Side-chain swaps in a nanobody designed against an Rrf2 family regulator

The target is an Rrf2 family transcriptional regulator from an unclassified Hyphomonas.

Target sequence, possibly one domain of the protein: MRLTSFTDYGLRMLMRMAAAPDCSLSTAQLSEEFGLSRNHLAKIMQRLVEAGVVTTRRGAGGGARLVTAPQNLKLGDLVEILEDGQALVECFANGGGSCSIIRHCRLRTRLQSAGDAFLADLNQSTLADISLASTKI

Starting nanobody, numbered sequentially along the chain: QVQLQESGGGLVQAGGSLRLSCAASGITLKEVNAAWYRQTPGKQRERIAIIFSSDIRFYVDSVKGRFTISRDDAKNTMYLQMNSLIPEDTAVYYCNLRNYSSSRREYFWGRGTQVTVSS

Folding the sequences together gives this model.
């Protein structure tokens, strides 16, 4: 089971916001802290804003912050959002359309069931539970 | 005992609208993740919209801007408002509940409702 780099950085950004939920973090600050290009950060941020996880504001005092308290955001739900509902069946992300051919549909079904169990296990934790207590990030 | 009742499907002309309902009993919708799936013959079910217990909502690209998922906590009912329907939206639509609570992991499916979009 492997998460995409998009989800990895998305989770890191969310953990950073959860460490300071009352503060807006600038996109420049996030880009610098994670070593992430502004274009890459923008794509991740767009996904989170569209899902309603993060809100952004422009201007002085602007930036990104969580829409709801970190304890209300279950970890598995966040992974599902960042993976665009396709995260855990990697073979379909790389090749597409072979599910109908033979044993692939049975394998796909088994892998989807395992992926659901993975998300359910992650949902035993919230973003608050994994947020950084450290001053580094 | 958890029961899901879907309604609102039917035949509609392209460009039209439908509103699907999924009434739940035996489980509180506000406390679970709820989703709409659709299935065309010969294909696997596709999740098209989800509303999380946190009220976060997510849509696949093919329905963004056209479909809206919502939940009425007082009626314990989930909805899918489908606007600007196209023939490609023809499918059986299912409601699905996912309870990932620390004490139980449960999935519940509705029986499905047919939506047919004529050109």
């Amino acid at each position: 089971m492997r998460l995409t780099s998009f989800t990895d950085y998305g989770l890191r950004m969310l953990m950073r916001m959860a460490a300071a939920p009352d503060c807006s973090l600038s996109t420049a600050q996030l880009s610098e802290e994670f070593g992430l290009s502004r274009n890459h950060l923008a794509k991740i941020m767009q996904r989170l804003v569209e899902a309603g996880v993060v809100t952004t504001r422009r201007g002085a005092g602007g930036g990104a912050r969580l829409v709801t308290a970190p304890q209300n955001l279950k970890l598995g739900d966040l992974v599902e959002i960042l993976e665009d509902g396709q995260a855990l069946v990697e073979c379909f992300a790389n090749g597409g359309g072979s599910c109908s051919i033979i044993r692939h549909c049975r394998l796909r079904t088994r892998l989807q069931s395992a992926g659901d169990a993975f998300l359910a296990d992650l949902n035993q934790s919230t973003l608050a539970d994994i947020s950084l207590a450290s001053t580094k990030i | 005992q958890v029961q899901l009742q879907e309604s609102g499907g039917g035949l509609v002309q392209a460009g039209g609208s439908l509103r699907l309902s999924c009434a739940a009993s035996g489980i509180t919708l506000k406390e679970v993740n709820a989703a709409w799936y659709r299935q065309t013959p010969g294909k696997q079910r596709e999740r098209i919209a989800i509303i999380f217990s946190s009220d976060i909502r997510f849509y696949v690209d093919s329905v963004k801007g056209r479909f809206t998922i919502s939940r009425d906590d007082a009626k314990n009912t989930m909805y899918l408002q489908m606007n600007s329907l196209i023939p490609e939206d023809t499918a059986v639509y299912y409601c699905n509940l996912r309870n990932y609570s620390s004490s139980r992991r449960e999935y519940f499916w509705g029986r499905g409702t047919q939506v047919t979009v004529s050109s």

All structures and binding outcomes described here are computed predictions, not measurements.

1. R57Q leaves predicted affinity about the same as in the starting design. The binder's R57, in CDR2, only grazes target residues E50 and A51, and glutamine does likewise. The arginine forms no salt bridge with E50, which may be why its charge can be removed at little cost. The starting design remains the running best.

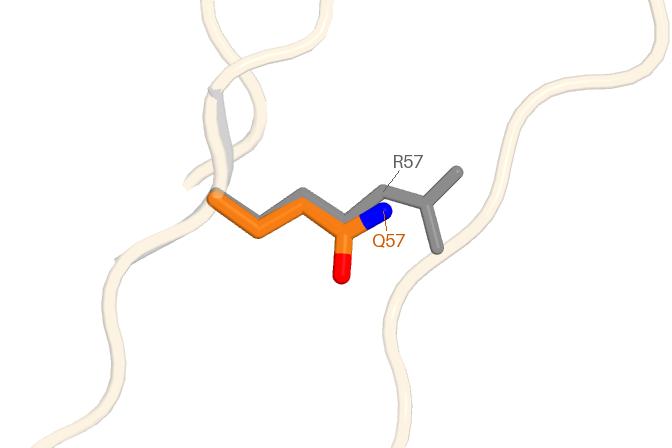
R57Q, with no target residue near enough to draw; close-ups show the old side chain in gray, the new one in orange and any target residues in blue. The close-ups each come from a single predicted structure, whose polar contacts are dashed; the description keeps to bonds found in a majority of the models.

2. The S102G variant is expected to be a stronger binder. Serine at this CDR3 position has no lasting contact with the target, while glycine brushes the target's Q124. So faint a contact hardly explains the gain, although glycine's greater backbone freedom may let the loop settle more comfortably. This variant becomes the running best.

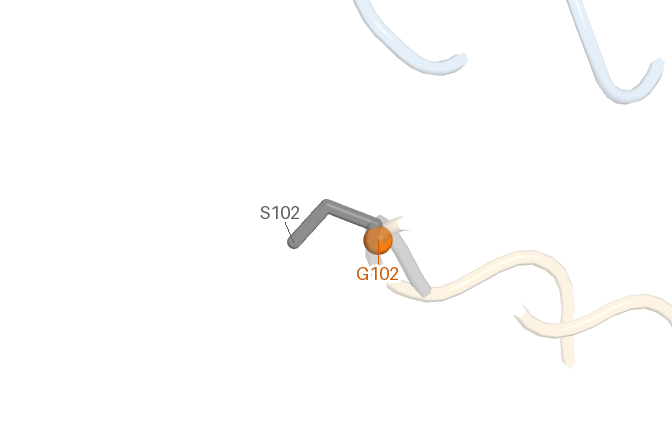
The S102G swap, with no target residue close enough to be drawn.

3. With S54A, the calculation shows no clear preference. The binder's S54, in CDR2, lightly touches the target's N72 and L73, whereas alanine reaches only N72. Nearby, the binder's F52 gains contact with the target's E80, without evident benefit. The serine hydroxyl appears dispensable when the replacement is similarly small. The swap is not kept.

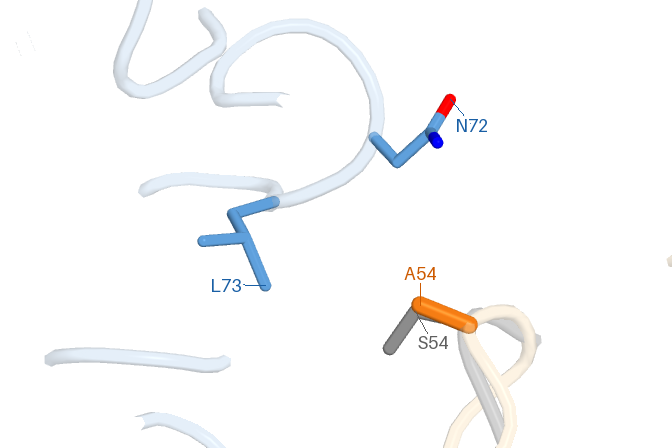
S54A beside target residues N72 and L73.

4. Y100R underperforms the running best in silico. The binder's Y100, in CDR3, lies against L119, A120 and N123 on a target helix. Arginine keeps the contact with A120 and forms salt bridges with the target's E80 and D116, but gives up L119 and N123. The likely lesson is that a broad aromatic ring covering this helix is worth more than the new charge pairs, which must compete with water. Tyrosine stays.

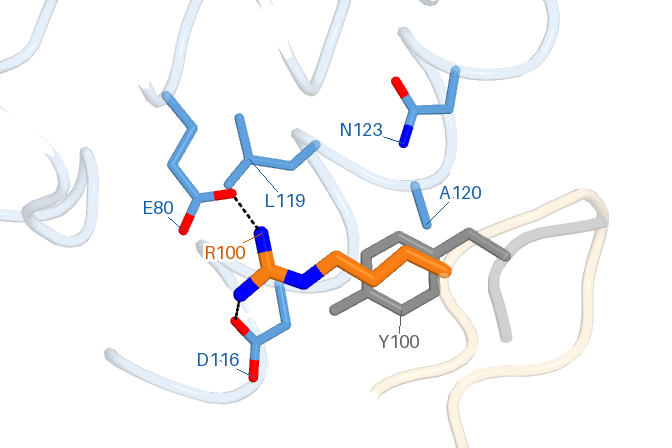
Y100R with target residues E80, D116, L119, A120 and N123.

5. Predicted affinity decreases sharply with N33L. The binder's N33, in CDR1, forms a hydrogen bond with the target's D77, and with leucine in its place the nanobody cannot be positioned reliably on the target. Leucine is close to asparagine in size but cannot donate a side-chain hydrogen bond, so it would probably leave the carboxylate facing a nonpolar group. The running best is unchanged.

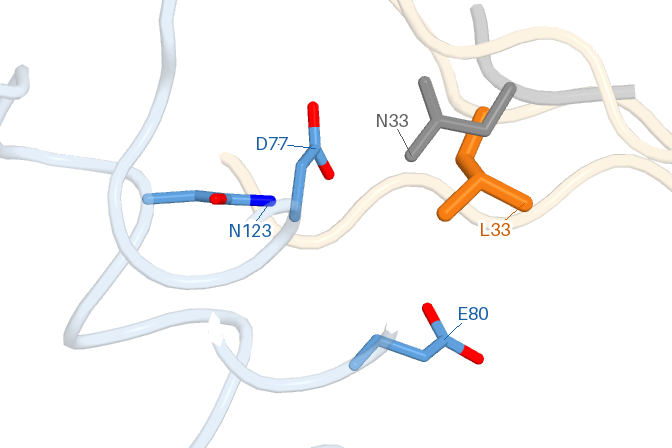
N33L with target residues D77, E80 and N123.

6. F58R is favored by the calculation. Phenylalanine at this CDR2 position rests against the target's R47, A51, I81 and D84. Arginine preserves the contacts with A51 and I81 and forms a salt bridge with D84, though it also brings its positive charge close to the target's R47. Elsewhere, the binder's F52 gains contact with E80, and its I56 with I81. Arginine plausibly suits this site because its long stem can cover the nonpolar residues while its tip pairs with the acid, together outweighing the repulsion. The running best now carries S102G+F58R.

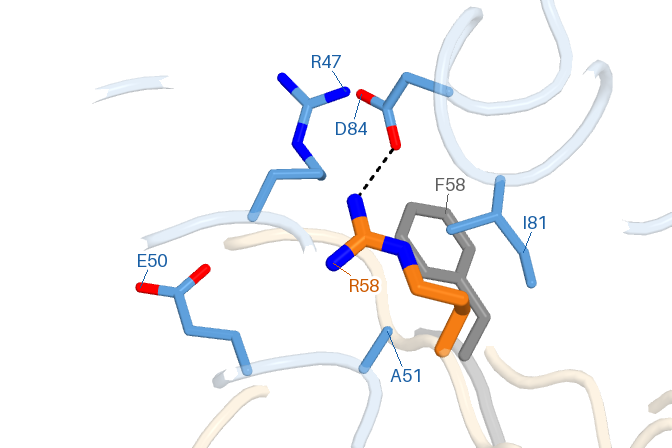
F58R among target residues R47, E50, A51, I81 and D84.

7. F52M is expected to hurt binding substantially. The binder's F52, in CDR2, sits against the target's D77, E80 and I81. Methionine still meets D77 and I81 but loses E80. The penalty is large for so modest a change in contacts, suggesting that the flat, rigid ring fills this site in a way a flexible hydrophobic chain cannot. Phenylalanine is retained.

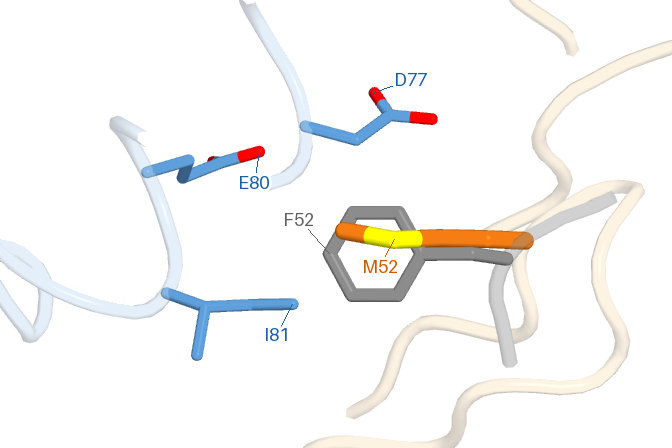
F52M against target residues D77, E80 and I81.

8. The S103G variant outperforms the running best in silico. The binder's S103, in CDR3, makes no persistent target contact, and the glycine only skims the target's Q124. As at position 102, the contacts offer little explanation. Adjacent glycines may allow a turn that serines make less easily. The swap is carried forward, giving a running best of S102G+F58R+S103G.

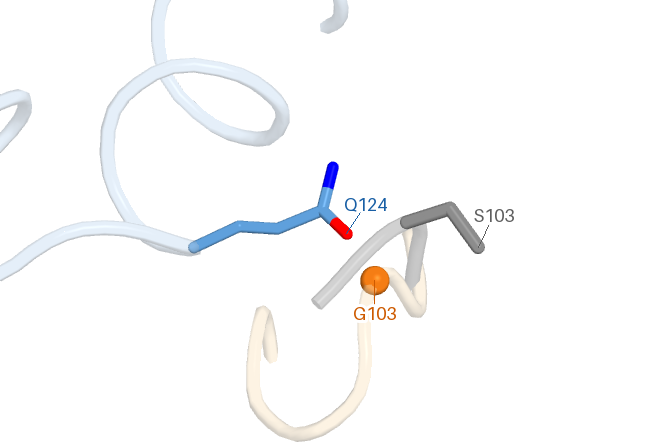
S103G near target residue Q124.

9. N33L, now made in the updated running best, is again expected to be a much weaker binder. The asparagine's hydrogen bond to the target's D77 is forfeited, and no dependable binding arrangement emerges. The swaps accepted in CDR2 and CDR3 apparently do not compensate for losing this polar contact in CDR1. N33 stays.

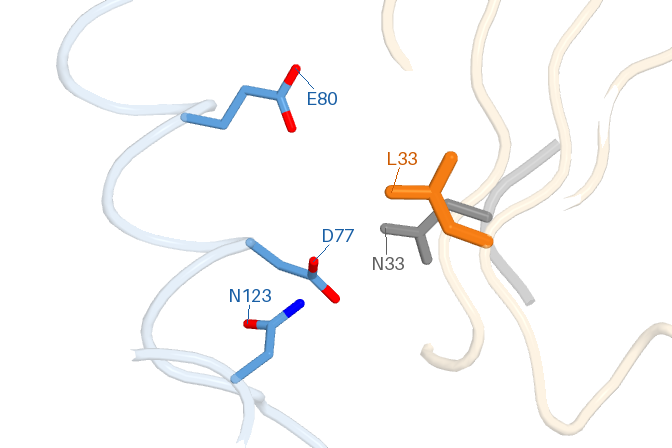
The N33L swap alongside target residues D77, E80 and N123.

10. S54D is strongly disfavored by the calculation. In the running best, the binder's S54 lies at the edge of contact with the target's T68, N72 and L73. With aspartate, the placement of the nanobody becomes uncertain, so no new contacts can be described. Since alanine is tolerated here, loss of the hydroxyl is an unlikely cause; the added bulk, the charge or both are more plausible. The swap is discarded.

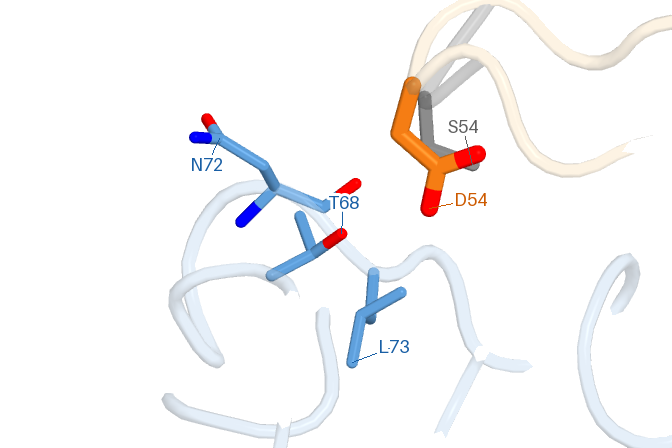
S54D, with the variant laid onto the earlier design's pose, beside target residues T68, N72 and L73.

11. R57T makes little difference to predicted affinity. Both arginine and threonine have only a glancing contact with the target's A51. Taken with the glutamine variant, this suggests that binder position 57 needs neither length nor positive charge, despite lying between the well-engaged I56 and R58. The running best keeps its arginine.

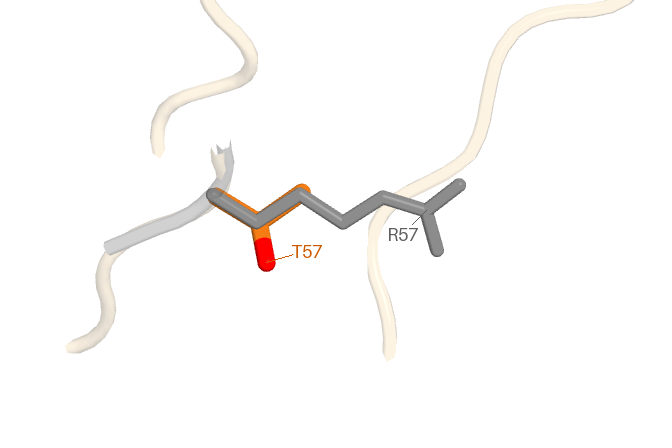
The R57T swap, with no target residue within drawing range.

12. For K30S, the predicted outcome is essentially neutral. Neither lysine nor serine at this CDR1 position holds a contact with the target, so shortening the side chain and removing its charge presumably leaves the interface undisturbed. The swap is not adopted.

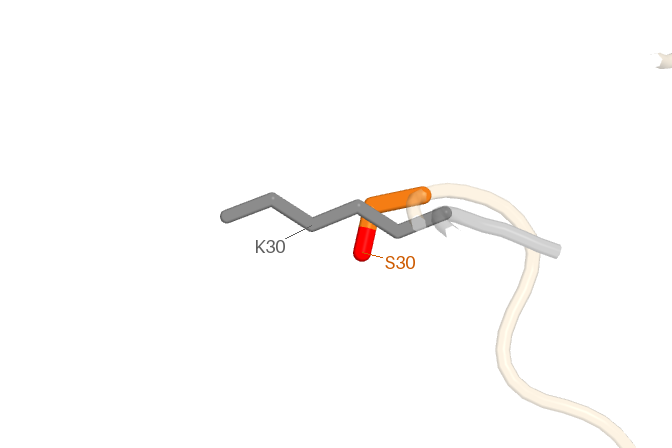
K30S, where no target residue is near enough to appear.

13. S54T brings a large decrease in predicted affinity. Serine's light contacts with the target's T68, N72 and L73 shrink to N72 alone. Farther away, the binder's R105, in CDR3, loses its hydrogen bonds to the side chain and backbone of the target's S113. Threonine adds only a branching methyl group, which may crowd the site or alter the CDR2 turn enough to shift the nanobody. A need for a very small residue would fit the alanine, aspartate and threonine results alike. Serine remains.

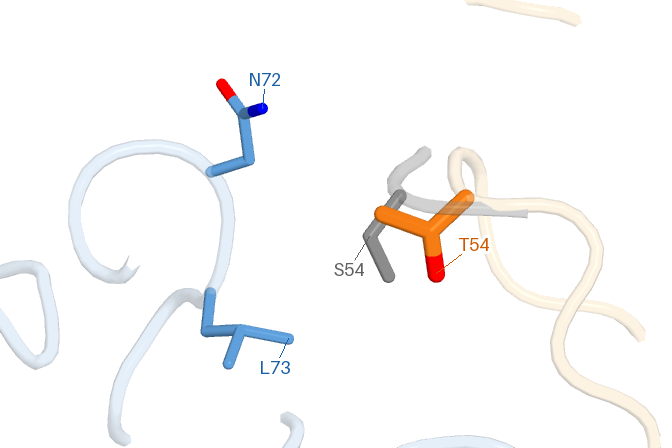
S54T next to target residues N72 and L73.

14. The N33D variant underperforms by a wide margin in silico. In place of a complex with the binder's N33 hydrogen-bonded to the target's D77, the calculation yields no trustworthy arrangement. Aspartate has nearly the shape of asparagine, but replaces the donor group with a negative charge that would face another acid. Together with the leucine result, this points to a need for a hydrogen-bond donor, which similar size alone does not meet. The running best stands.

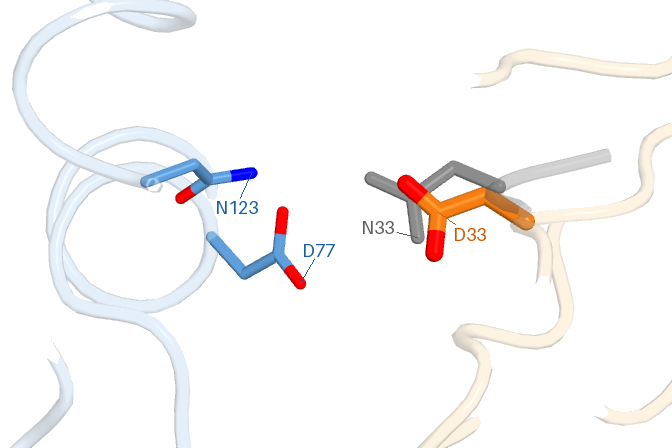
N33D with target residues D77 and N123.

15. Y107G is expected neither to help nor to hurt appreciably. The binder's Y107, in CDR3, leans on the target's D116, while glycine makes no sustained contact. The hydrogen bond from the binder's framework residue Q44 to the target's R108 also disappears. Both interactions therefore seem to contribute little, unless the added loop flexibility offsets their loss. The swap is not carried forward.

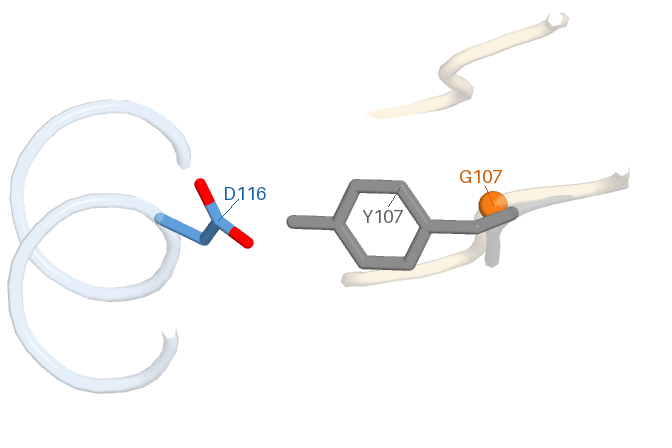
Y107G beside target residue D116.

16. V32N performs about as well as the running best in silico. Neither valine nor asparagine at this CDR1 position engages the target steadily. That probably explains why a change from nonpolar to polar is tolerated immediately beside the sensitive N33. Valine is retained.

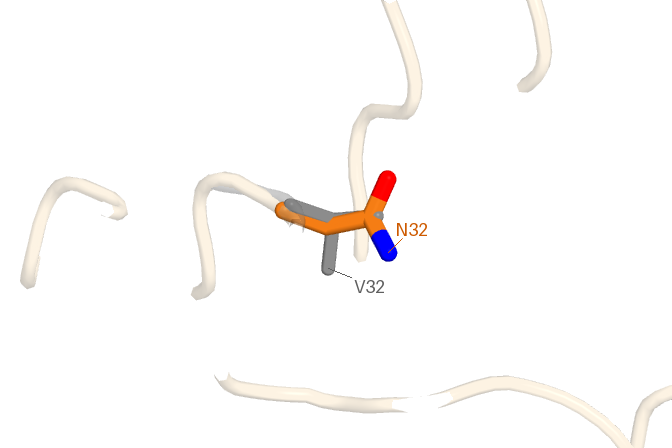
The V32N swap, with no target residue close enough to show.

The best design overall is S102G+F58R+S103G. It is expected to be a much stronger binder than the starting nanobody, although its predicted interface is only moderately confident.

Final sequence: QVQLQESGGGLVQAGGSLRLSCAASGITLKEVNAAWYRQTPGKQRERIAIIFSSDIRRYVDSVKGRFTISRDDAKNTMYLQMNSLIPEDTAVYYCNLRNYSGGRREYFWGRGTQVTVSS

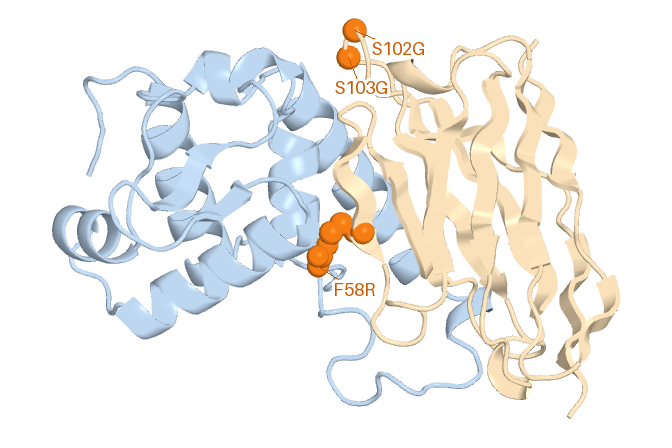
The whole final complex, with the target in pale blue, the binder in pale orange and the side chains that differ from the start as orange spheres.

Against this target, the predictions favor a binder that combines close packing with well-placed polar groups around the helix bearing D77, E80 and I81. Binder position 33 calls for a hydrogen-bond donor, asparagine, facing D77, and position 52 for an aromatic ring against that helix. At position 58, arginine is preferred to phenylalanine, keeping the contacts with A51 and I81 while pairing with D84. At position 100, tyrosine covering the target's L119, A120 and N123 is preferred to arginine. Glycine is favored at 102 and 103, possibly for the shape it allows CDR3.

Other modelled contacts are not tested by direct swaps. The binder's R47 and R98 form salt bridges with the target's E80, its I56 lies against A51, V53 and I81, and its R105 hydrogen-bonds to S113 while resting on A117 and A120. Binder positions 30, 32, 57 and 107 tolerate the swaps tried without predicted gain.

The predictions argue against a nonpolar or acidic residue at binder position 33, a flexible chain in place of the ring at 52, and trading the packing at 100 for salt bridges. They also argue against a branched or acidic side chain at 54, where serine or alanine is favored even though the position makes only faint contact with the target.